Q: The target is an anti-sigma factor antagonist from Eubacteriales, possibly just one domain of it.
Target sequence: MNVTIEKCGDELIAALAGEIDHHNSKQIREAIDAELERGGYKLLTFDLESVSFMDSSGIGIVLGRYKVVSKRGGRLRIINANRRVERILRMAGIFSIAEYRQRRA
Starting binder, a 78-residue minibinder: MDEEELEEEIEELREKFNELINEYLELDPNSKEDKKLARKIALALYEAKSEKDFKKILKLYKKFKKRVKKLKKEAKKQ

A model of the two together, with the target as the first chain:
């Protein structure tokens, strides 16, 4: 399972796992959108702690969800990216549109 | 171009872009313009459905490829 959804008040947490690529991008998008359609979320968090690899499809997933959430006045947050995933996201300028946090151990 | 051929061409371009990202990350010049272009290509590939979309992405990809080639040349001269 490449995505697990957790709800915490007005925060929706999408915990991604494994290798994120074109093969699984539709499944991840649909799982997140199903919950976003219910409404009431002011923050979408991608938790990337269990992500081992990400290609350009991961950039697309994040940007697509940003467009949905920002239309409704919500914010985007990314946490726990490994160094390689962080570099890809930074290369695409993702941290200019999303808050980035390392989770304290 | 029929639907099946289009899907194959888009997948090939996606793979090429992913390889180019790996080359770009070795250089990593922290450029706002590069960030915007990479973001645009990634989103366009993610949303691509038509031959028109493919042609647009191909133009953007070629621009990014030229940029990476230039960066590689500059790195060798240092």
């Amino acid at each position: 399972m490449n995505v697990t959804i957790e709800k915490c008040g007005d925060e929706l947490i999408a915990a991604l796992a494994g290798e994120i690529d074109h093969h699984n991008s539709k499944q991840i998008r649909e799982a997140i959108d199903a919950e976003l359609e219910r409404g009431g979320y002011k923050l979408l968090t991608f938790d990337l702690e269990s992500v081992s690899f990400m290609d350009s499809s991961g950039i697309g997933i994040v940007l697509g969800r940003y467009k949905v959430v920002s239309k409704r006045g919500g914010r985007l947050r990314i946490i726990n990216a490994n160094r390689r995933v962080e570099r890809i996201l930074r290369m695409a300028g993702i941290f200019s549109i999303a808050e980035y946090r390392q989770r304290r151990a | 171009m029929d639907e099946e051929e289009l899907e194959e061409e888009i997948e090939e371009l996606r793979e090429k872009f992913n390889e180019l990202i790996n080359e770009y990350l070795e250089l990593d010049p922290n450029s706002k313009e590069d960030k915007k272009l990479a973001r645009k290509i990634a989103l366009a590939l993610y949303e691509a459905k038509s031959e028109k979309d493919f042609k647009k992405i191909l133009k953007l990809y070629k621009k990014f490829k030229k940029r990476v080639k230039k960066l590689k040349k500059e790195a060798k001269k240092q």
Where do the structures and the effects on binding come from?

A: The structures are modelled, and each effect on binding is a computed interface score; neither is an experimental measurement.

Q: The first step makes four mutations: R to Y at position 14 and L to M at position 25, both on helix 1, and L to Q at position 45 and Y to D at position 46, both on helix 2. What is the expected affinity change?

A: An increase, and a plain one in the prediction, so all four carry forward. The binder's R14 only rests against target H22. Y14 still does, and its side chain also hydrogen-bonds to H22's backbone and to D55 and S57. M25 keeps L25's backbone hydrogen bond to target R87 and its contact with M91, and adds I88. Q45 makes only slight contact with S56. Y46 lies against R29, G60 and I61 and hydrogen-bonds to R65, whereas D46 forms salt bridges with both arginines. An acid probably suits that positive patch, but the four changes are not separated.

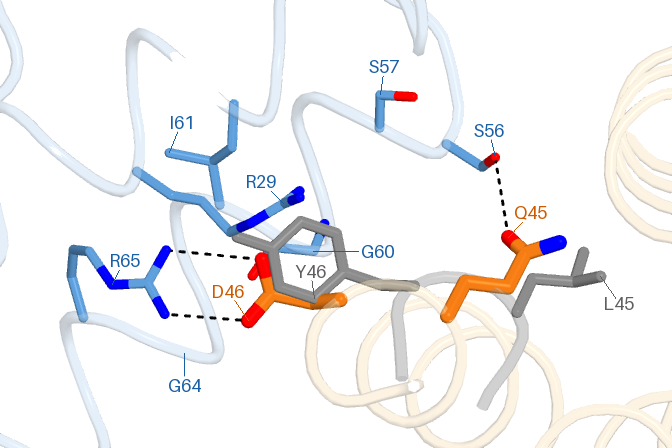
Y46D and L45Q on the binder, near target residues R29, S56, G60 and R65; old side chains are gray, new ones orange and the target's residues blue. These views use one predicted model apiece and draw its polar contacts as dashes; a bond that most other predictions lack is treated as absent in the text.

Q: Next, E to R at position 12, on helix 1. If the binder carried this mutation, would its binding to the target get stronger?

A: No, binding is predicted to stay about the same, and the parent keeps E12. Neither side chain has a steady contact with the target. Even a full reversal of charge probably matters little this far from the interface.

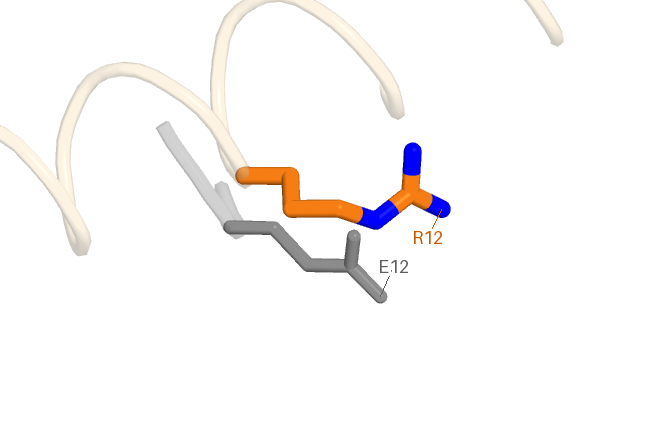
E12R on the binder, with no target residue close enough to be drawn.

Q: The next step pairs E to F at position 11, on helix 1, with K to E at position 69, on helix 3. Is the double variant predicted to bind the target more strongly?

A: Yes, it appears plainly stronger, and both mutations join the parent. The binder's E11 hydrogen-bonds to target H22 and lies against it; F11 keeps only the packing. Two aromatic rings can pair well, which may help. Position 69 has no steady target contact before or after, but the pair was not split, so F11 cannot claim the gain alone.

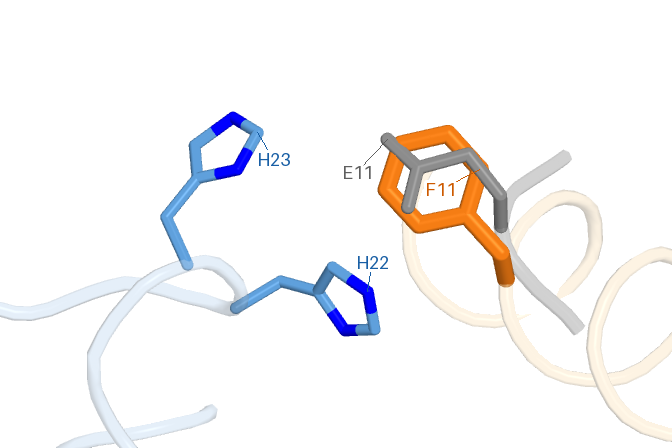
E11F on the binder, beside target residues H22 and H23.

Q: Position 11 again, now F to S. Is this binder improved by it?

A: It appears not; the prediction is about level, and F11 stays. S11 swaps the ring's packing on target H22 for a hydrogen bond to the same residue. Nearby, the binder's Y14 loses its hydrogen bonds to H22's backbone and to D55 but touches S57, while N18 gains a hydrogen bond to D55. These gains and losses may offset each other. An aromatic ring at position 11 therefore looks optional.

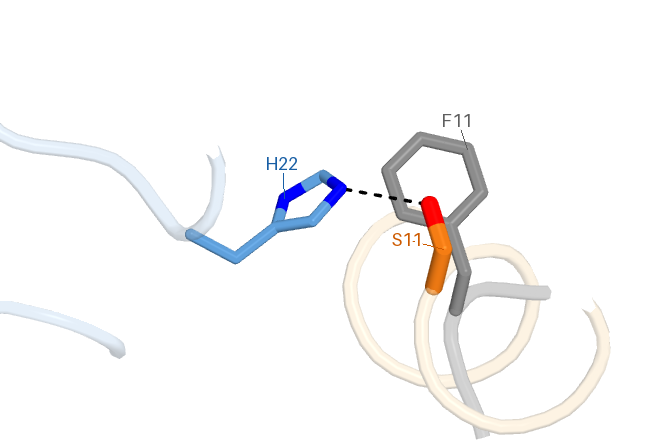
F11S on the binder, beside target residue H22.

Q: Now E to D at position 26, on helix 1. Does this leave binding unchanged?

A: Yes, essentially unchanged in the prediction, so E26 remains. The binder's E26 forms a salt bridge with target R87, and the shorter D26 forms it too. Keeping the negative charge probably explains why so little moves.

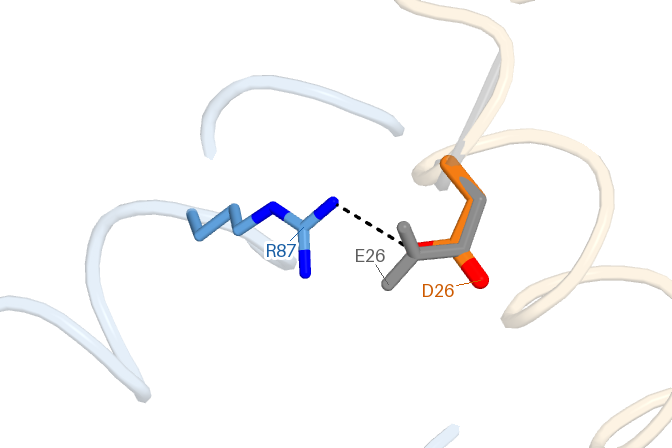
E26D on the binder, beside target residue R87.

Q: R to A at position 39, on helix 2: what is the expected affinity change?

A: None to speak of, and the parent keeps R39. This is surprising from the contacts. The arginine packs against target L63 and A92 and hydrogen-bonds to A92's backbone; A39 only grazes those two residues. The binder's K35 also loses its hydrogen bond to the backbone of R90. The contacts do not explain why these losses carry no predicted cost.

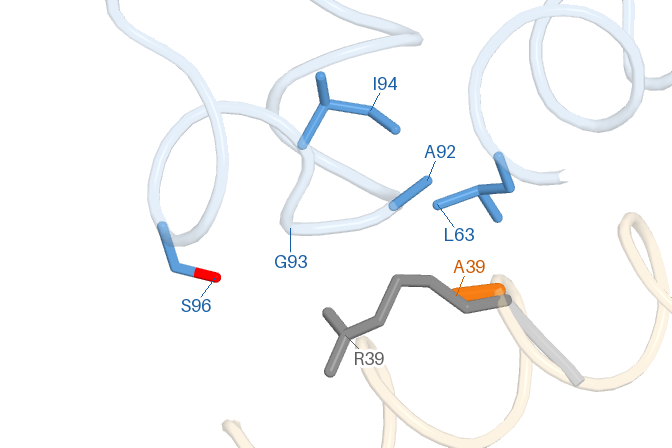
R39A on the binder, near target residues L63, A92 and G93.

Q: Next come four mutations together: F to N at position 17 and M to V at position 25 on helix 1, and K to R at position 35 and D to N at position 46 on helix 2. If the binder carried them, would its binding get stronger?

A: No, it is predicted to weaken greatly, and the parent stands. The model does not settle on a reliable placement for this variant, so its new contacts cannot be read. In the parent, F17 packs against target S56, M25 against R87, I88 and M91, and K35 against A92, while D46 bridges R29 and R65. N46 has no charge to offer those arginines, a plausible part of the loss, but the blame cannot be divided among the four.

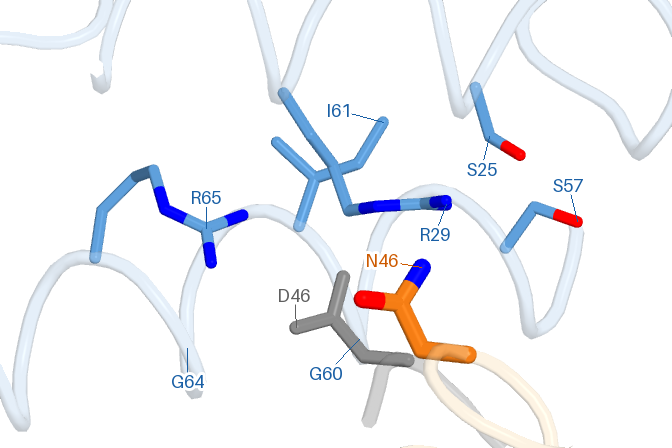
D46N on the binder, near target residues R29, G60 and R65.

Q: I to N at position 21, on helix 1. Is this variant predicted to bind the target more strongly?

A: No, it appears far weaker, and I21 is kept. Here one mutation bears the whole effect. The parent's I21 packs against target I88 and M91; N21 has no steady contact. The binder's Y24 also loses M91, and M25 loses its packing on R87. A new N18 hydrogen bond to D55 and a K35 contact with M91 do not make up for this. A polar side chain is probably a poor match for the greasy surface of I88 and M91.

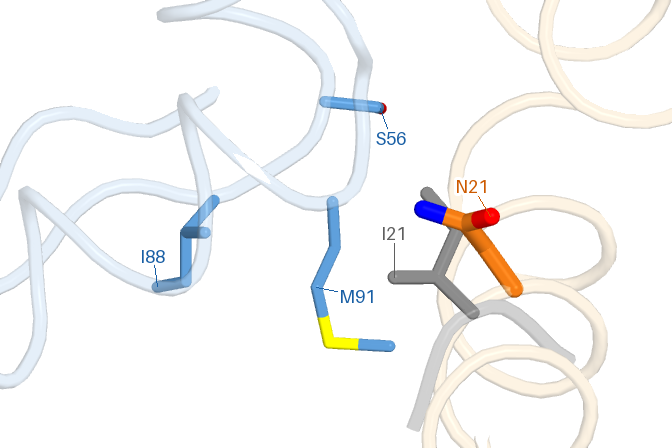
I21N on the binder, near target residues S56, I88 and M91.

Q: The next step combines N to T at position 18, on helix 1, with D to Y at position 46, on helix 2. Is this binder improved by the pair?

A: It appears not; predicted binding worsens greatly, and neither is adopted. The variant has no trustworthy modelled pose. In the parent, N18 packs on target D55 and hydrogen-bonds to S56, including its backbone, while D46 holds R29 and R65. Y46 restores the starting residue but gives up that negative charge, which may hurt. How much is due to T18 remains unknown.

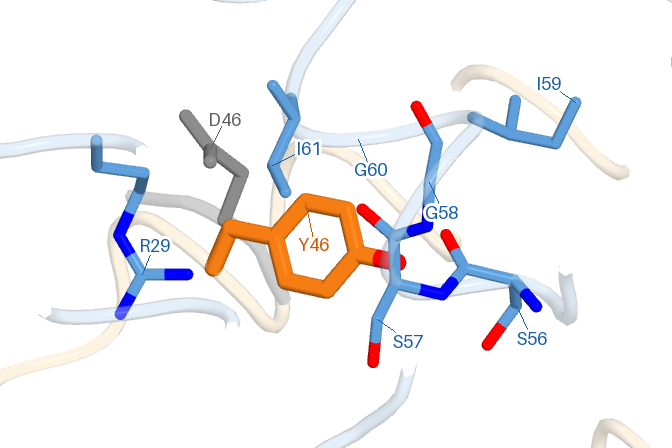
D46Y on the binder, laid onto the earlier design's pose, near target residues R29, S56, G60 and I61.

Q: Four at once: Y to R at position 14 and E to K at position 26 on helix 1, and A to L at position 42 and E to D at position 47 on helix 2. Does this leave binding unchanged?

A: No, predicted binding goes down sharply, and the parent is retained. R14 keeps the packing on target H22 but loses Y14's hydrogen bonds to H22's backbone and to D55. K26 loses the salt bridge to R87, L42 spreads from I59 onto S56 and L63, and D47 trades a salt bridge with K67 for one with R29. Placing K26's positive charge near R87 is one likely cost, though the four cannot be told apart.

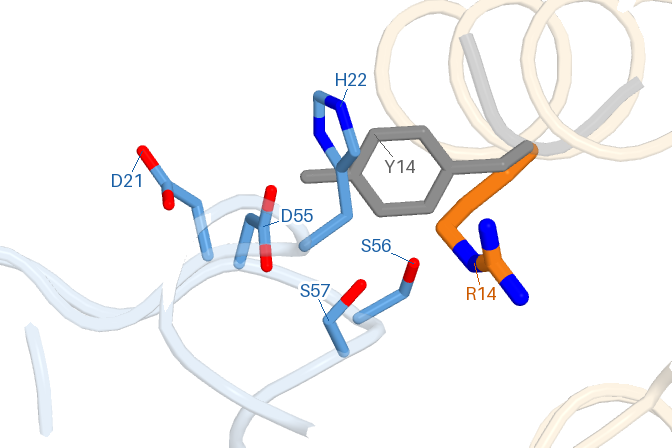
Y14R on the binder, near target residues D21, H22, D55 and S57.

Q: N to Y at position 18 with M to E at position 25, both on helix 1: what is the expected affinity change?

A: A large decrease, so N18 and M25 stay. Again the modelled pose is too uncertain to read new contacts. The parent's N18 hydrogen-bonds to target S56, and M25 packs on R87, I88 and M91. A charged E25 probably sits badly against I88 and M91, but Y18 could be equally responsible.

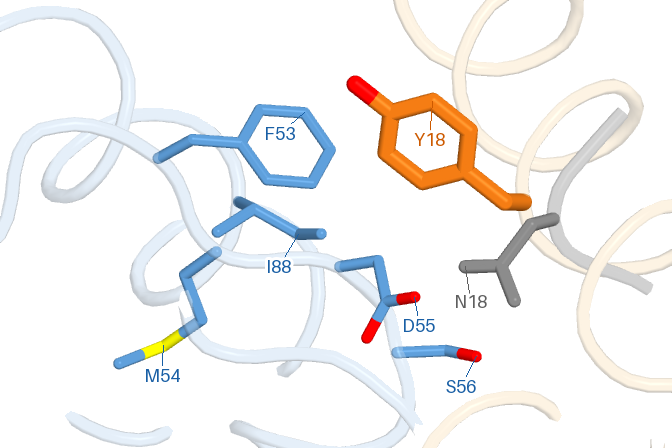
N18Y on the binder, near target residues F53, D55, S56 and I88.

Q: Back to position 26, with E to H. If the binder carried this mutation, would its binding get stronger?

A: No, binding is predicted to stay about the same, and E26 remains. H26 only brushes target R87, so the salt bridge is gone at no visible cost. That bridge probably contributes little by itself.

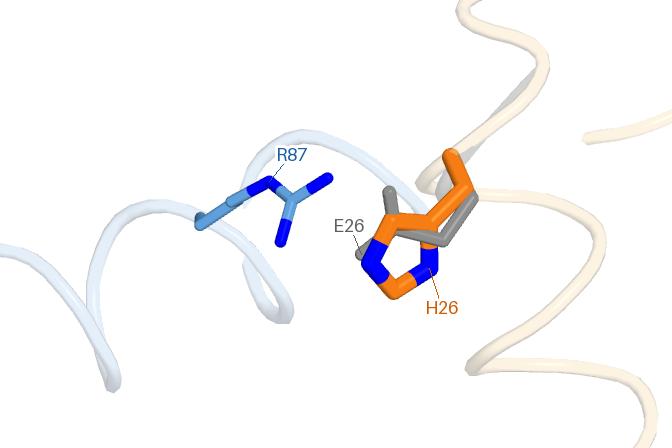
E26H on the binder, beside target residue R87.

Q: A to V at position 38, on helix 2. Is this variant predicted to bind the target more strongly?

A: Yes, it appears plainly stronger, and V38 enters the parent. A38 hardly reaches target M91, while V38 packs against both M91 and A92. The binder's I21 loses its firm contact with I88 and M91 in exchange. As this is a single mutation, the gain belongs to it, probably because the larger nonpolar side chain covers more of that nonpolar surface.

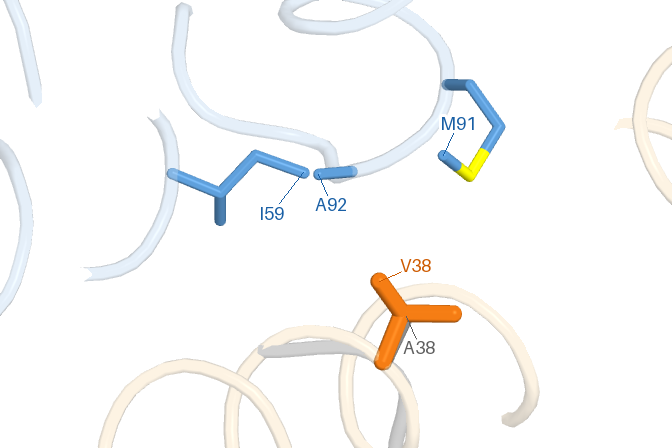
A38V on the binder, near target residues I59, M91 and A92.

Q: Another four: I to L at position 21 on helix 1, and V to I at position 38, A to D at position 42 and E to A at position 47 on helix 2. Is this binder improved by them?

A: It appears not; predicted binding worsens greatly, and none is kept. No dependable pose emerges for the variant. In the parent, V38 packs on target M91 and A92, A42 on I59, and E47 pairs with K67, while I21 has only light contacts. Putting a charged D42 against I59 is a plausible cost, but the step does not isolate it.

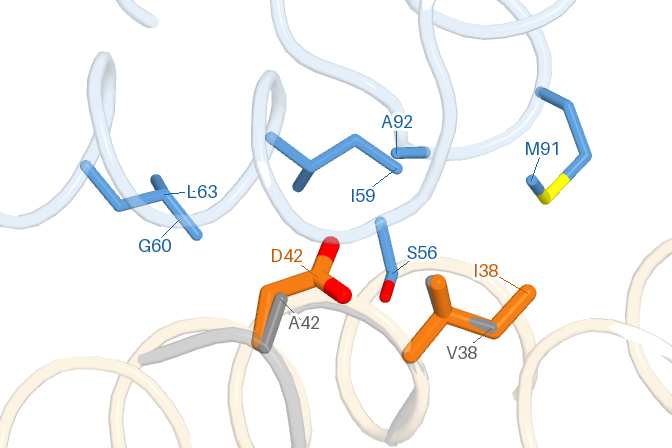
A42D and V38I on the binder, laid onto the earlier design's pose, near target residues I59, L63, M91 and A92.

Q: Now E to K at position 4 on helix 1, S to D at position 31 in a loop, and K to Y at position 55 and K to A at position 76 on helix 3. Does this leave binding unchanged?

A: Yes, about unchanged in the prediction, and the parent stays as it was. None of the four positions has a steady target contact before or after, which probably explains the flat result.

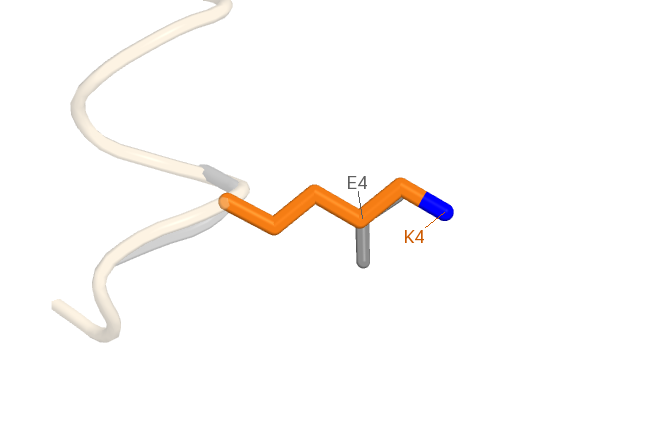
E4K on the binder, with no target residue close enough to be drawn.

Q: N to E at position 22, on helix 1: what is the expected affinity change?

A: None to speak of, so N22 stays. Neither the parent's N22 nor E22 holds a steady contact with the target, so the added charge probably has little to act on.

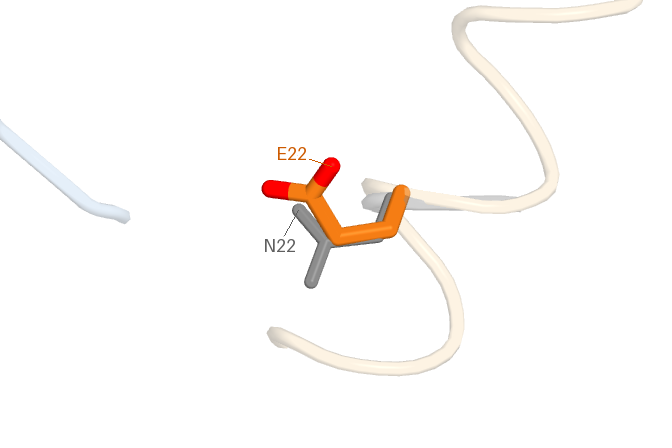
N22E on the binder, with no target residue close enough to be drawn.

Q: Which design is the overall best, and what does it carry?

A: It is the parent left after the A to V mutation at position 38. It also carries F11, Y14, M25, Q45, D46 and E69, and its predicted binding is far stronger than the starting design's.
Final binder: MDEEELEEEIFELYEKFNELINEYMELDPNSKEDKKLVRKIALAQDEAKSEKDFKKILKLYKKFKKRVEKLKKEAKKQ

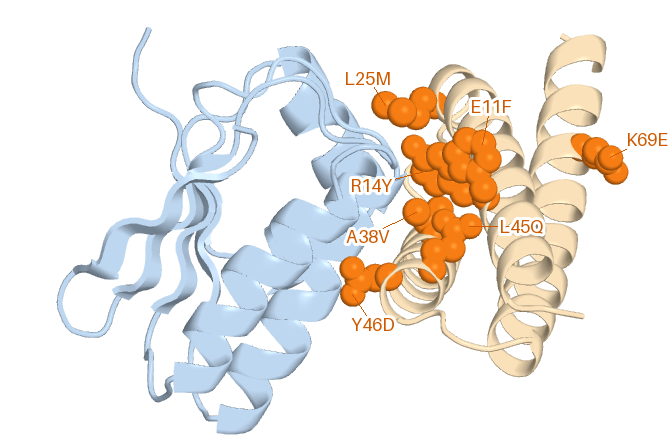
The whole final complex, with the target in pale blue, the binder in pale orange and the side chains that differ from the start as orange spheres.

Q: What, then, does this target want from a binder?

A: The predictions favor two helices that share the work. On helix 1, they favor a nonpolar residue at position 21, where asparagine alone is very costly, and M25 beside target R87, I88 and M91. Y14 and N18 supply polar contacts around H22, D55 and S56. On helix 2, V38 covers M91 and A92 better than alanine, small A42 fits against I59, and acidic D46 and E47 face R29, R65 and K67.

The evidence is uneven. Only positions 21 and 38 have clear effects from single mutations; support for Y14, N18, M25, A42, D46 and E47 comes from combined changes. Position 11 accepts phenylalanine or serine, position 26 tolerates aspartate or histidine, and R39 can become alanine at little predicted cost.

What to avoid is a polar residue at position 21. More tentatively, avoid charge at positions 25 and 42, and loss of the acid at position 46. Changes at positions without target contact, such as 12 and 22, are predicted to do little.